Designing a minibinder against the biphenyl 2,3-dioxygenase beta subunit

The target was the beta subunit of biphenyl 2,3-dioxygenase from Rhodococcus rhodnii. Its binding site combined aromatic strand residues, loops bearing leucines, and helical segments with charged and polar side chains.

Target sequence: MTAAGAGSVAPASAVPALPTPELLREIEERYYTEADLLDDREFAAWLDLLEDDLVYWMPLVRNVQSRQTGETTRQGEDMAWFDEDKSTLAKRVAQLRTGMHWSEEPVSRVSRLVTNVRIVGTEPASGEVTVRSKLLLYQNRQEDEVNLFVGKRFDTWRRRADGSFGLARREIRLDQNVLLAKSLTVFF

Starting binder, 67 residues: QPHRYTIDDLSDDAYRFFYNLFYFYYINELKDNGGDDGEVDPNDPEIKAKFDPYFKELMREKLSYLQ

A model of the two together, with the target as the first chain:
Amino acid sequence: MTAAGAGSVAPASAVPALPTPELLREIEERYYTEADLLDDREFAAWLDLLEDDLVYWMPLVRNVQSRQTGETTRQGEDMAWFDEDKSTLAKRVAQLRTGMHWSEEPVSRVSRLVTNVRIVGTEPASGEVTVRSKLLLYQNRQEDEVNLFVGKRFDTWRRRADGSFGLARREIRLDQNVLLAKSLTVFF
Amino acid sequence: QPHRYTIDDLSDDAYRFFYNLFYFYYINELKDNGGDDGEVDPNDPEIKAKFDPYFKELMREKLSYLQ
């Protein structure tokens, strides 16, 4: 297959100007791969899905619509529970390994259900795809503690030169009061 | 009247989680800025004693934002 003007191969690394069912399917498979890696504690492989310039941000959300009222709301200026880059996430992964090495407690059993995946924008020039999804995360800690986390994620996935997608931005908005959470040791 | 969150509103598990998370960041910051022999013992009670008021202020700021 030749592209107009050059005879180049199909642009496996490009994204279309408008969302397509094929792009959506590709993004969904990336989410399912990520969820499997995290659920199976394949954290090194999970870190490889992340772009070097990742923004991983879970803001404190006031019980108002300030982000919808035209007020300037920016990462870094708002209070956040997490405001991390890839290096910081790697340190958190290392922290979990240290705890597991020294703990006799059972490892948490976690299942991530990713649903309502919608492509809300594409940017062909940068190869970026903006995606909204819902997350339900089940965690069984020890034998009898169950935690449920439910929320929304607003992601930017970036097409890499090898054709795969890397995560460049994740904004997390849990639909529960994190002040009452028993544990936030999972990644969202 | 909006509830004014304080550090006492945290569950024990949430307190422990955020304490340990921000202590982890605090220790890593100390290691990054520690110079030639920047060994940092995470179990050093003097480091923890300096962290405790810092943690409480950090959480007060975050909770004030929530109202």
């Amino acid at each position: 297959m030749t592209a107009a003007g050059a005879g180049s191969v199909a642009p496996a690394s490009a994204v279309p100007a408008l969302p397509t069912p094929e792009l959506l399917r590709e993004i969904e498979e990336r989410y399912y791969t990520e969820a499997d890696l995290l659920d199976d504690r394949e954290f090194a492989a999970w870190l490889d899905l992340l772009e070097d310039d990742l923004v991983y941000w879970m803001p404190l959300v006031r019980n108002v619509q300030s982000r919808q009222t035209g007020e300037t709301t920016r990462q870094g200026e708002d209070m956040a529970w997490f405001d991390e880059d890839k290096s910081t996430l790697a340190k958190r992964v290392a922290q979990l390994r240290t705890g597991m090495h020294w703990s006799e407690e059972p490892v948490s059993r976690v299942s991530r259900l990713v649903t309502n995946v919608r492509i809300v924008g594409t940017e062909p020039a940068s190869g970026e795809v903006t995606v909204r999804s819902k997350l339900l995360l089940y965690q069984n800690r020890q034998e009898d503690e169950v935690n449920l986390f439910v929320g929304k994620r607003f992601d930017t996935w970036r097409r890499r030169a090898d054709g795969s997608f890397g995560l460049a931005r994740r904004e997390i908005r849990l639909d529960q009061n994190v002040l009452l959470a028993k544990s936030l040791t999972v990644f969202f | 009247q909006p509830h004014r969150y304080t550090i006492d509103d945290l569950s024990d598990d949430a307190y422990r989680f955020f304490y340990n998370l921000f202590y982890f960041y605090y220790i890593n910051e100390l290691k990054d800025n520690g110079g030639d022999d920047g060994e940092v013992d995470p179990n050093d009670p003097e480091i923890k004693a300096k962290f405790d008021p810092y943690f409480k202020e950090l959480m007060r700021e975050k909770l004030s934002y929530l109202q």

Nothing here was made or tested in a laboratory, and both structures and outcomes were computed. Each design applied swaps to the binder then serving as the running best, and only an improvement was carried forward.

1. The swaps p.Phe17Tyr/p.Leu21Gln/p.Tyr65Arg were predicted to destabilize the complex. Binder Phe17 and Leu21 had shared target Phe82, while binder Tyr65 lay against target Leu60, Arg62 and Met79. Adding polarity at these largely hydrophobic contacts may have been costly, but the variant could not be placed reliably.

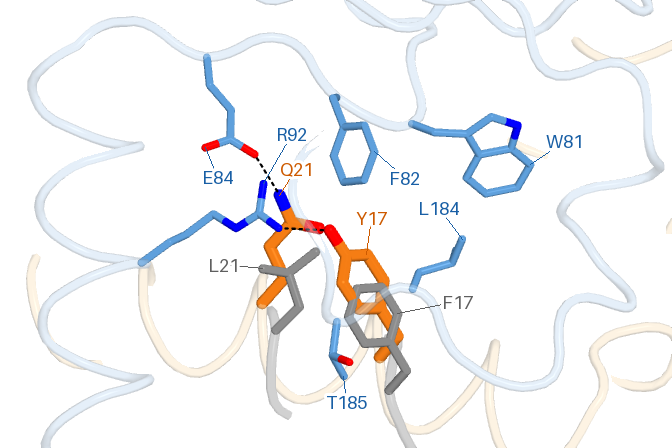
The swaps p.Phe17Tyr/p.Leu21Gln, with old side chains in gray, new ones in orange, and target residues including Phe82 and Leu184 in blue. Each close-up shows one of several predicted models, with close polar atoms joined by dashes; the text follows the consensus of the predictions, so the two can differ.

2. With p.Phe24Met/p.Leu66His, predicted affinity stayed about level, and neither swap was kept. Binder Met24 retained target Lys91 but traded Arg92 and Gln95 for Thr88. Binder His66 only brushed target Leu60 and Leu179, where leucine had packed, suggesting some tolerance at both binder positions.

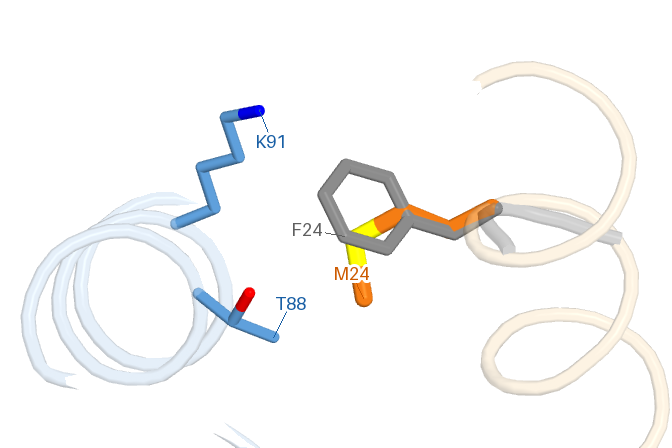
The swap p.Phe24Met near target Thr88 and Lys91, with the old binder overlaid on the new pose.

3. The design p.Asp13Leu/p.Leu63Tyr/p.Leu66Ile was predicted to bind worse. Binder Asp13 had touched target Lys182, and both binder leucines had met target Leu179. A larger ring or a differently branched side chain may have fitted poorly there, though no dependable model emerged to show it.

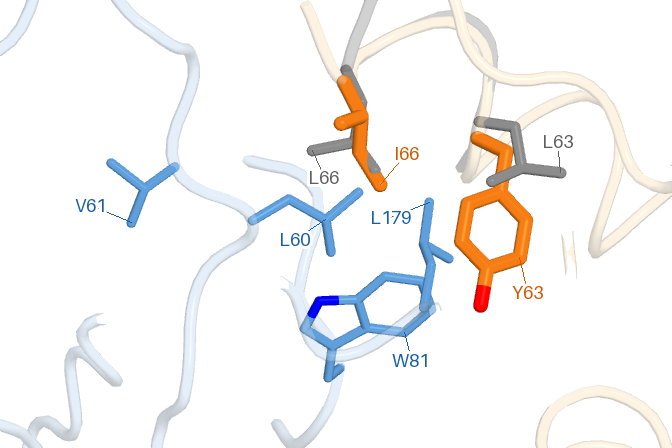
The swaps p.Leu63Tyr/p.Leu66Ile, overlaid on the earlier pose near target Leu60 and Leu179.

4. Little changed in predicted binding with p.Tyr5Leu/p.Leu63Met, so the start remained the running best. Both original binder residues had rested on target Leu179. Methionine preserved that contact, while the smaller leucine at binder position 5 hardly reached it.

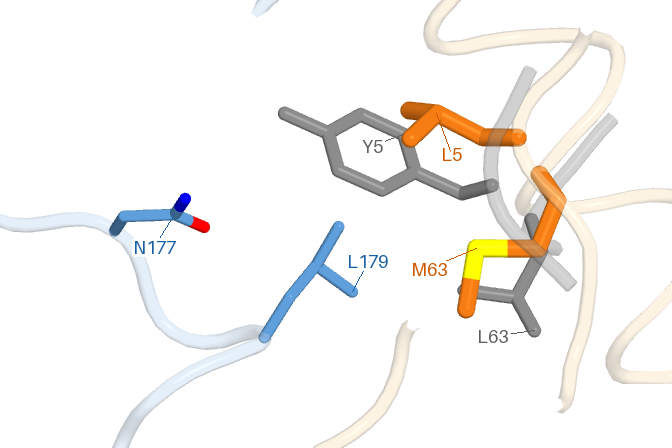
The swaps p.Tyr5Leu/p.Leu63Met beside target Asn177 and Leu179.

5. On its own, p.Leu21Lys brought a predicted loss. The binder's leucine had covered target Phe82, and the lysine variant had no trustworthy placement. Burying a charge means stripping away its water, a likely penalty at this hydrophobic contact.

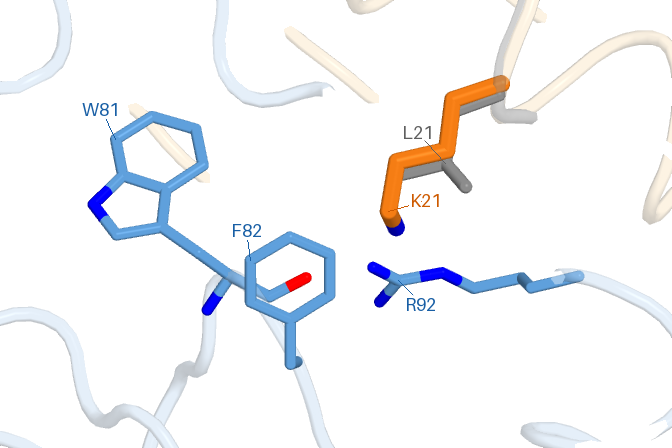
The swap p.Leu21Lys, overlaid on the earlier pose near target Phe82 and Arg92.

6. Predicted affinity fell with p.Phe18Glu. Binder Phe18 had nestled against target Trp81 and Leu184, and without it the binding geometry became uncertain. A carboxylate was probably a poor substitute for a ring against these nonpolar side chains.

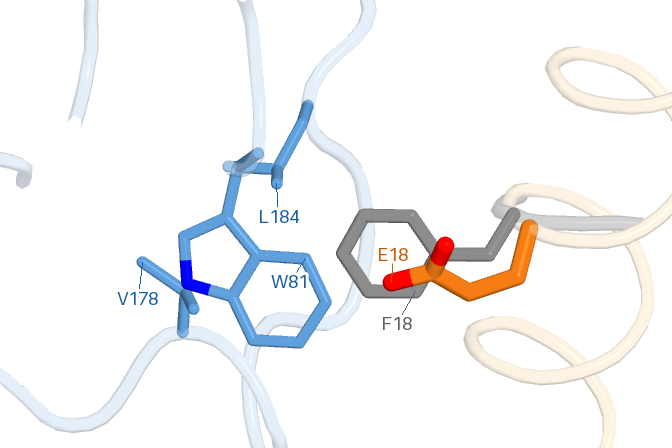
The swap p.Phe18Glu, overlaid on the earlier pose near target Trp81 and Leu184.

7. The design p.Asp13Ala/p.Ala14Gln/p.Phe24Ile gave a large predicted gain and became the running best. Binder Gln14 hydrogen-bonded to the backbone of target Leu179 and Ala181, which alanine had scarcely reached. Binder Ala13 touched target Ser183 and removed a negative charge near target Glu145, while binder Ile24 kept the old ring's partners. Elsewhere, binder Asn28 gained a hydrogen bond to target Thr88. The glutamine's bonds offered a plausible explanation, but its contribution was not isolated.

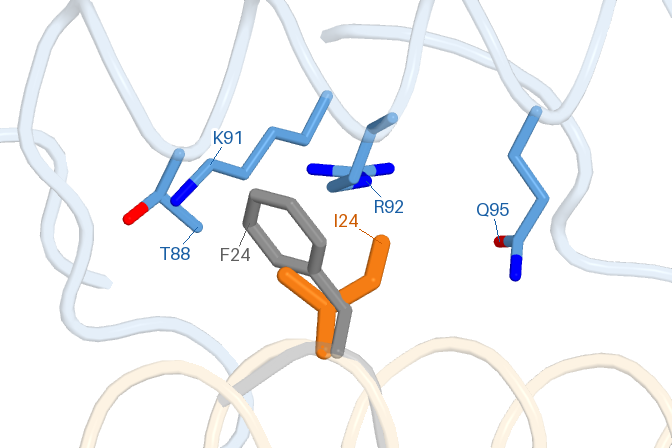
The swap p.Phe24Ile near target Lys91, Arg92 and Gln95, with the old binder overlaid on the new pose.

8. A predicted loss followed p.Ala13Gln/p.Tyr25His/p.Glu61Val. Binder Gln13 gained a hydrogen bond to target Arg141, but binder His25 lacked the tyrosine's bonds to target Glu84 and the Asp83 backbone. Binder position 61 also let go of target Met79. Together these losses apparently outweighed the new bond.

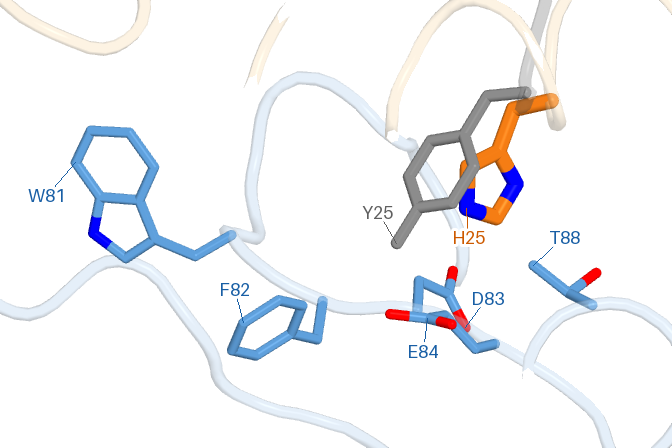
The swap p.Tyr25His beside target Asp83, Glu84 and Thr88.

9. The reversion p.Ala13Asp was predicted to stabilize the complex and was carried forward. Where alanine had touched target Ser183, aspartate formed a salt bridge with target Arg141, absent from the starting model. That attraction seemed to outweigh repulsion from target Glu145, suggesting that alanine had been a passenger in design 7.

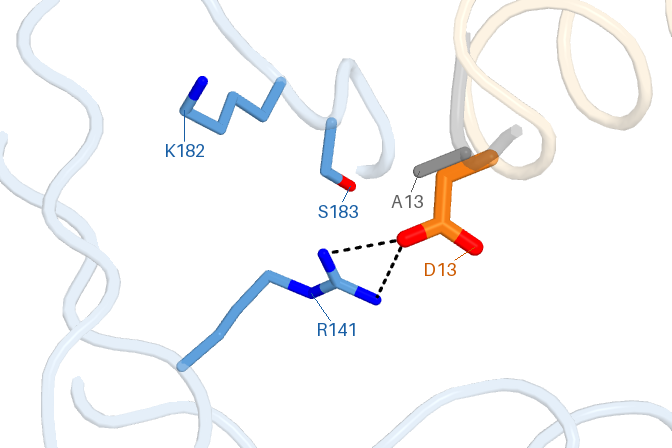
The swap p.Ala13Asp beside target Arg141, Lys182 and Ser183.

10. With p.Asp13Gln/p.Phe17Tyr, predicted affinity fell sharply. The salt bridge to target Arg141 gave way to a hydrogen bond. Binder Tyr17 kept the ring's packing and added hydrogen bonds to target Arg92 and the Leu184 backbone. Losing the charge pair or burying a hydroxyl may have cost more than these bonds returned.

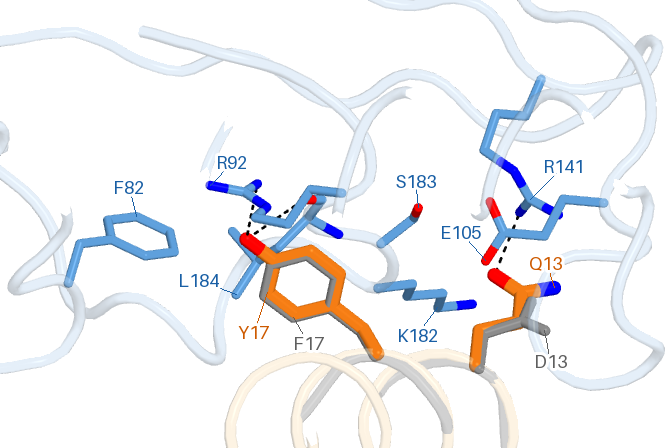
The swaps p.Asp13Gln/p.Phe17Tyr among target Phe82, Arg92, Arg141 and Leu184.

11. The design p.Asp13Gln/p.Asn20His/p.Ile24Trp was predicted to bind much worse. Glutamine again offered target Arg141 only a hydrogen bond, and neither His20 nor Trp24 of the binder held a lasting contact. Isoleucine's packing against target Lys91, Arg92 and Gln95 vanished, as did the bond from binder Asn28 to target Thr88. Tryptophan was perhaps too bulky here.

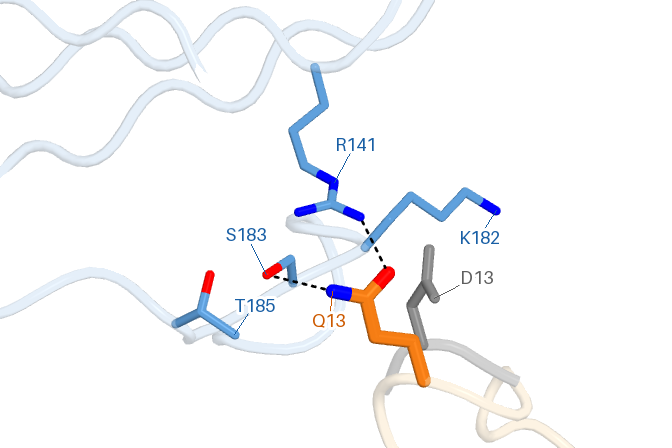
The swap p.Asp13Gln beside target Arg141 and Lys182.

12. The pair p.Phe17Leu/p.Leu66Asp produced a large predicted loss. Binder Phe17 had engaged target Phe82 and Leu184, and binder Leu66 had met target Trp81 and Leu179. Both swaps reduced hydrophobic surface, a possible cause, although the new arrangement was too uncertain to interpret.

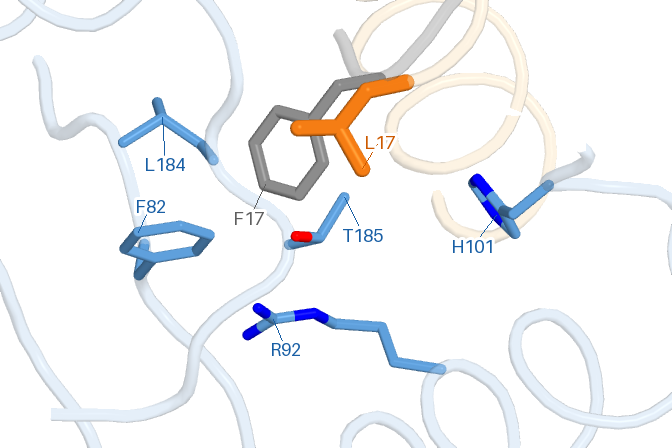
The swap p.Phe17Leu beside target Phe82 and Leu184.

13. Predicted affinity rose with p.Phe22Tyr/p.Glu61Phe, which became the running best. Binder Tyr22 hydrogen-bonded to the backbone of target Trp81, a residue phenylalanine had only grazed. Binder Phe61 kept glutamate's contact with target Met79 and extended to Leu60 and Arg74. Either the added hydroxyl or the broader packing could have helped.

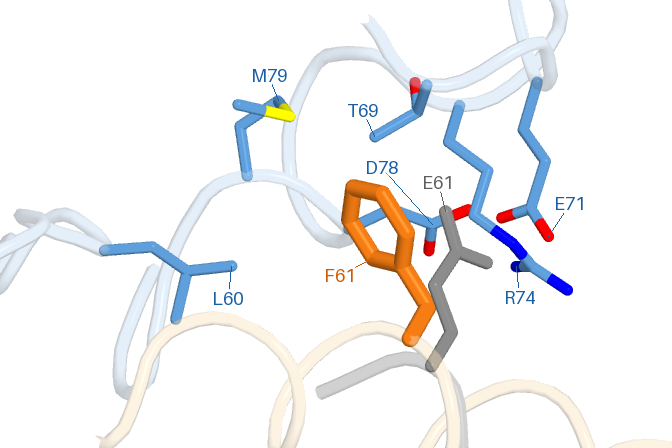
The swap p.Glu61Phe among target Leu60, Arg74 and Met79.

14. The swaps p.Asn20Asp/p.Gln67Glu left predicted binding essentially unchanged and were not retained. Binder Asp20 turned a glancing contact with target Gln95 into packing and a hydrogen bond from its own backbone. Binder Glu67 left target Asn63 and merely skimmed Ser66, so the effects may have cancelled.

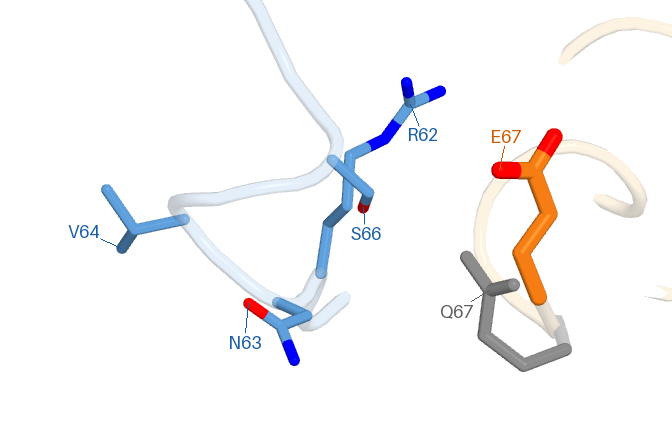
The swap p.Gln67Glu beside target Asn63 and Ser66.

15. Together, p.Ser11Ala/p.Leu21Met/p.Glu57Lys were predicted to destabilize the complex greatly. Binder Met21 kept leucine's target partners, Phe82 and Arg92, and the other swaps removed only faint contacts. Binder Tyr25 and Phe61 lost touch with target Glu77 and Leu60, respectively, but the contacts did not readily explain so large a loss.

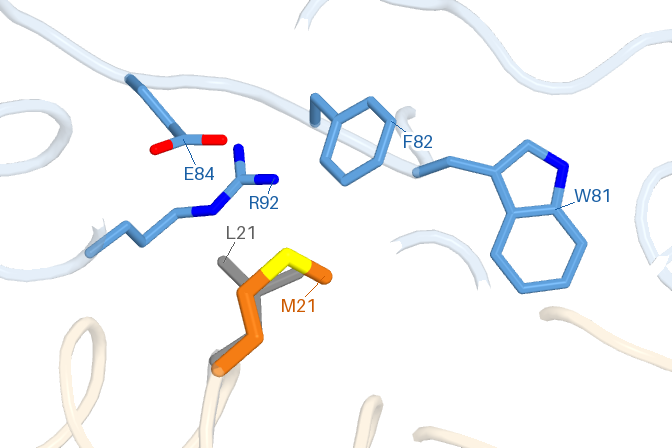
The swap p.Leu21Met beside target Phe82 and Arg92.

16. For p.Leu10Val/p.Phe18Tyr, the predicted loss was large, and no reliable complex emerged. Valine may have been too short to reach target Leu179 as leucine had. The tyrosine hydroxyl may also have been unwelcome where phenylalanine had met target Trp81 and Leu184.

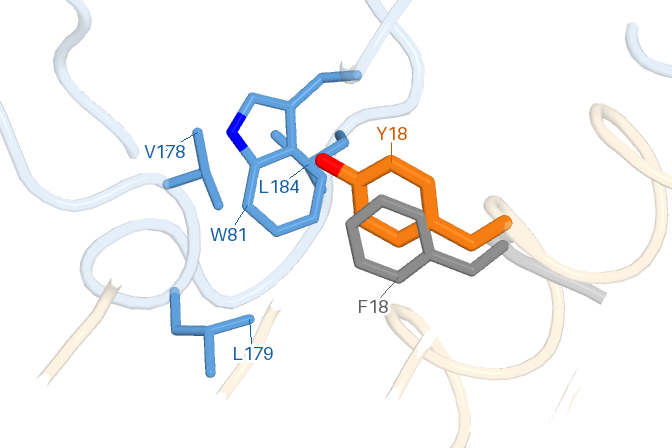
The swap p.Phe18Tyr, overlaid on the earlier pose near target Trp81 and Leu184.

17. The design p.Leu58Phe/p.Lys62Asn/p.Leu63Phe was predicted to bind far worse. Binder Lys62 had stretched along target Leu60, Asp78 and Trp81 and hydrogen-bonded to the backbone of target Glu77 and Ala80. Asparagine probably lacked that reach, while the new rings may have crowded the leucines' target partners, Asp78 and Leu179. The variant's placement remained unresolved.

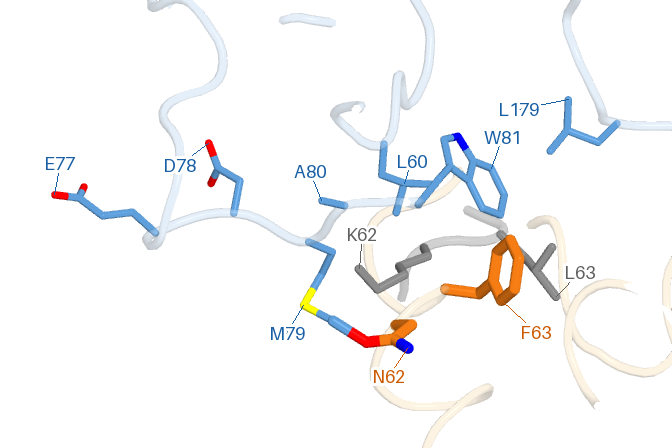
The swaps p.Lys62Asn/p.Leu63Phe among target Glu77, Ala80, Trp81 and Leu179.

18. Predicted affinity fell steeply with p.Leu10Glu/p.Glu29Pro/p.Tyr65Arg. Charges replaced binder side chains that had covered target Leu179 and the patch of Leu60, Val61, Arg62 and Met79. Proline removed a like charge near target Glu77 but may have disturbed the binder's first helix. No credible geometry emerged, and the effects could not be separated.

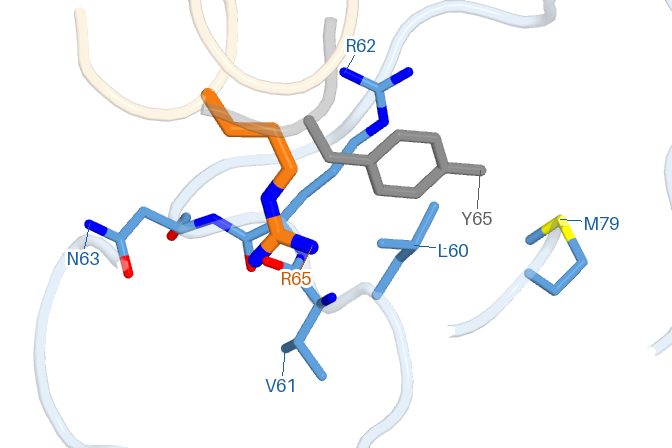
The swap p.Tyr65Arg, overlaid on the earlier pose near target Leu60, Arg62 and Met79.

The overall best was design 13, predicted to bind far better than the start. Its net swaps were p.Ala14Gln/p.Phe22Tyr/p.Phe24Ile/p.Glu61Phe.

Final sequence: QPHRYTIDDLSDDQYRFFYNLYYIYYINELKDNGGDDGEVDPNDPEIKAKFDPYFKELMRFKLSYLQ

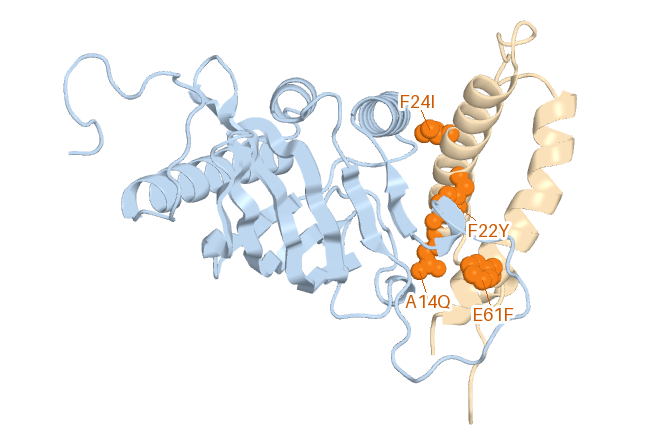
The whole final complex, with the target in pale blue, the binder in pale orange, and side chains differing from the start as orange spheres.

The predictions favored a hydrophobic center, with binder Phe17, Phe18 and Leu21 covering target Trp81, Phe82 and Leu184. Beside it, binder leucines 10, 63 and 66 gathered around target Leu179, and aromatic rings at binder positions 61 and 65 covered target Leu60 and Met79. Binder position 24 accommodated isoleucine, methionine or phenylalanine.

The favored polar residues had specific partners. Binder Asp13 paired with target Arg141, while binder Gln14, Tyr22, Tyr25 and Lys62 had side chains long enough to hydrogen-bond to the target's backbone. Among these, only the aspartate's predicted benefit was shown by a lone swap.

The clearest things to avoid were glutamate at binder position 18 and lysine at 21, both charges in the hydrophobic center. With less certainty, because the swaps came in groups, the predictions also disfavored replacing binder Leu10, Phe17 or Tyr65, shortening Tyr25 or Lys62, and placing tryptophan at 24 or an aromatic ring at 63.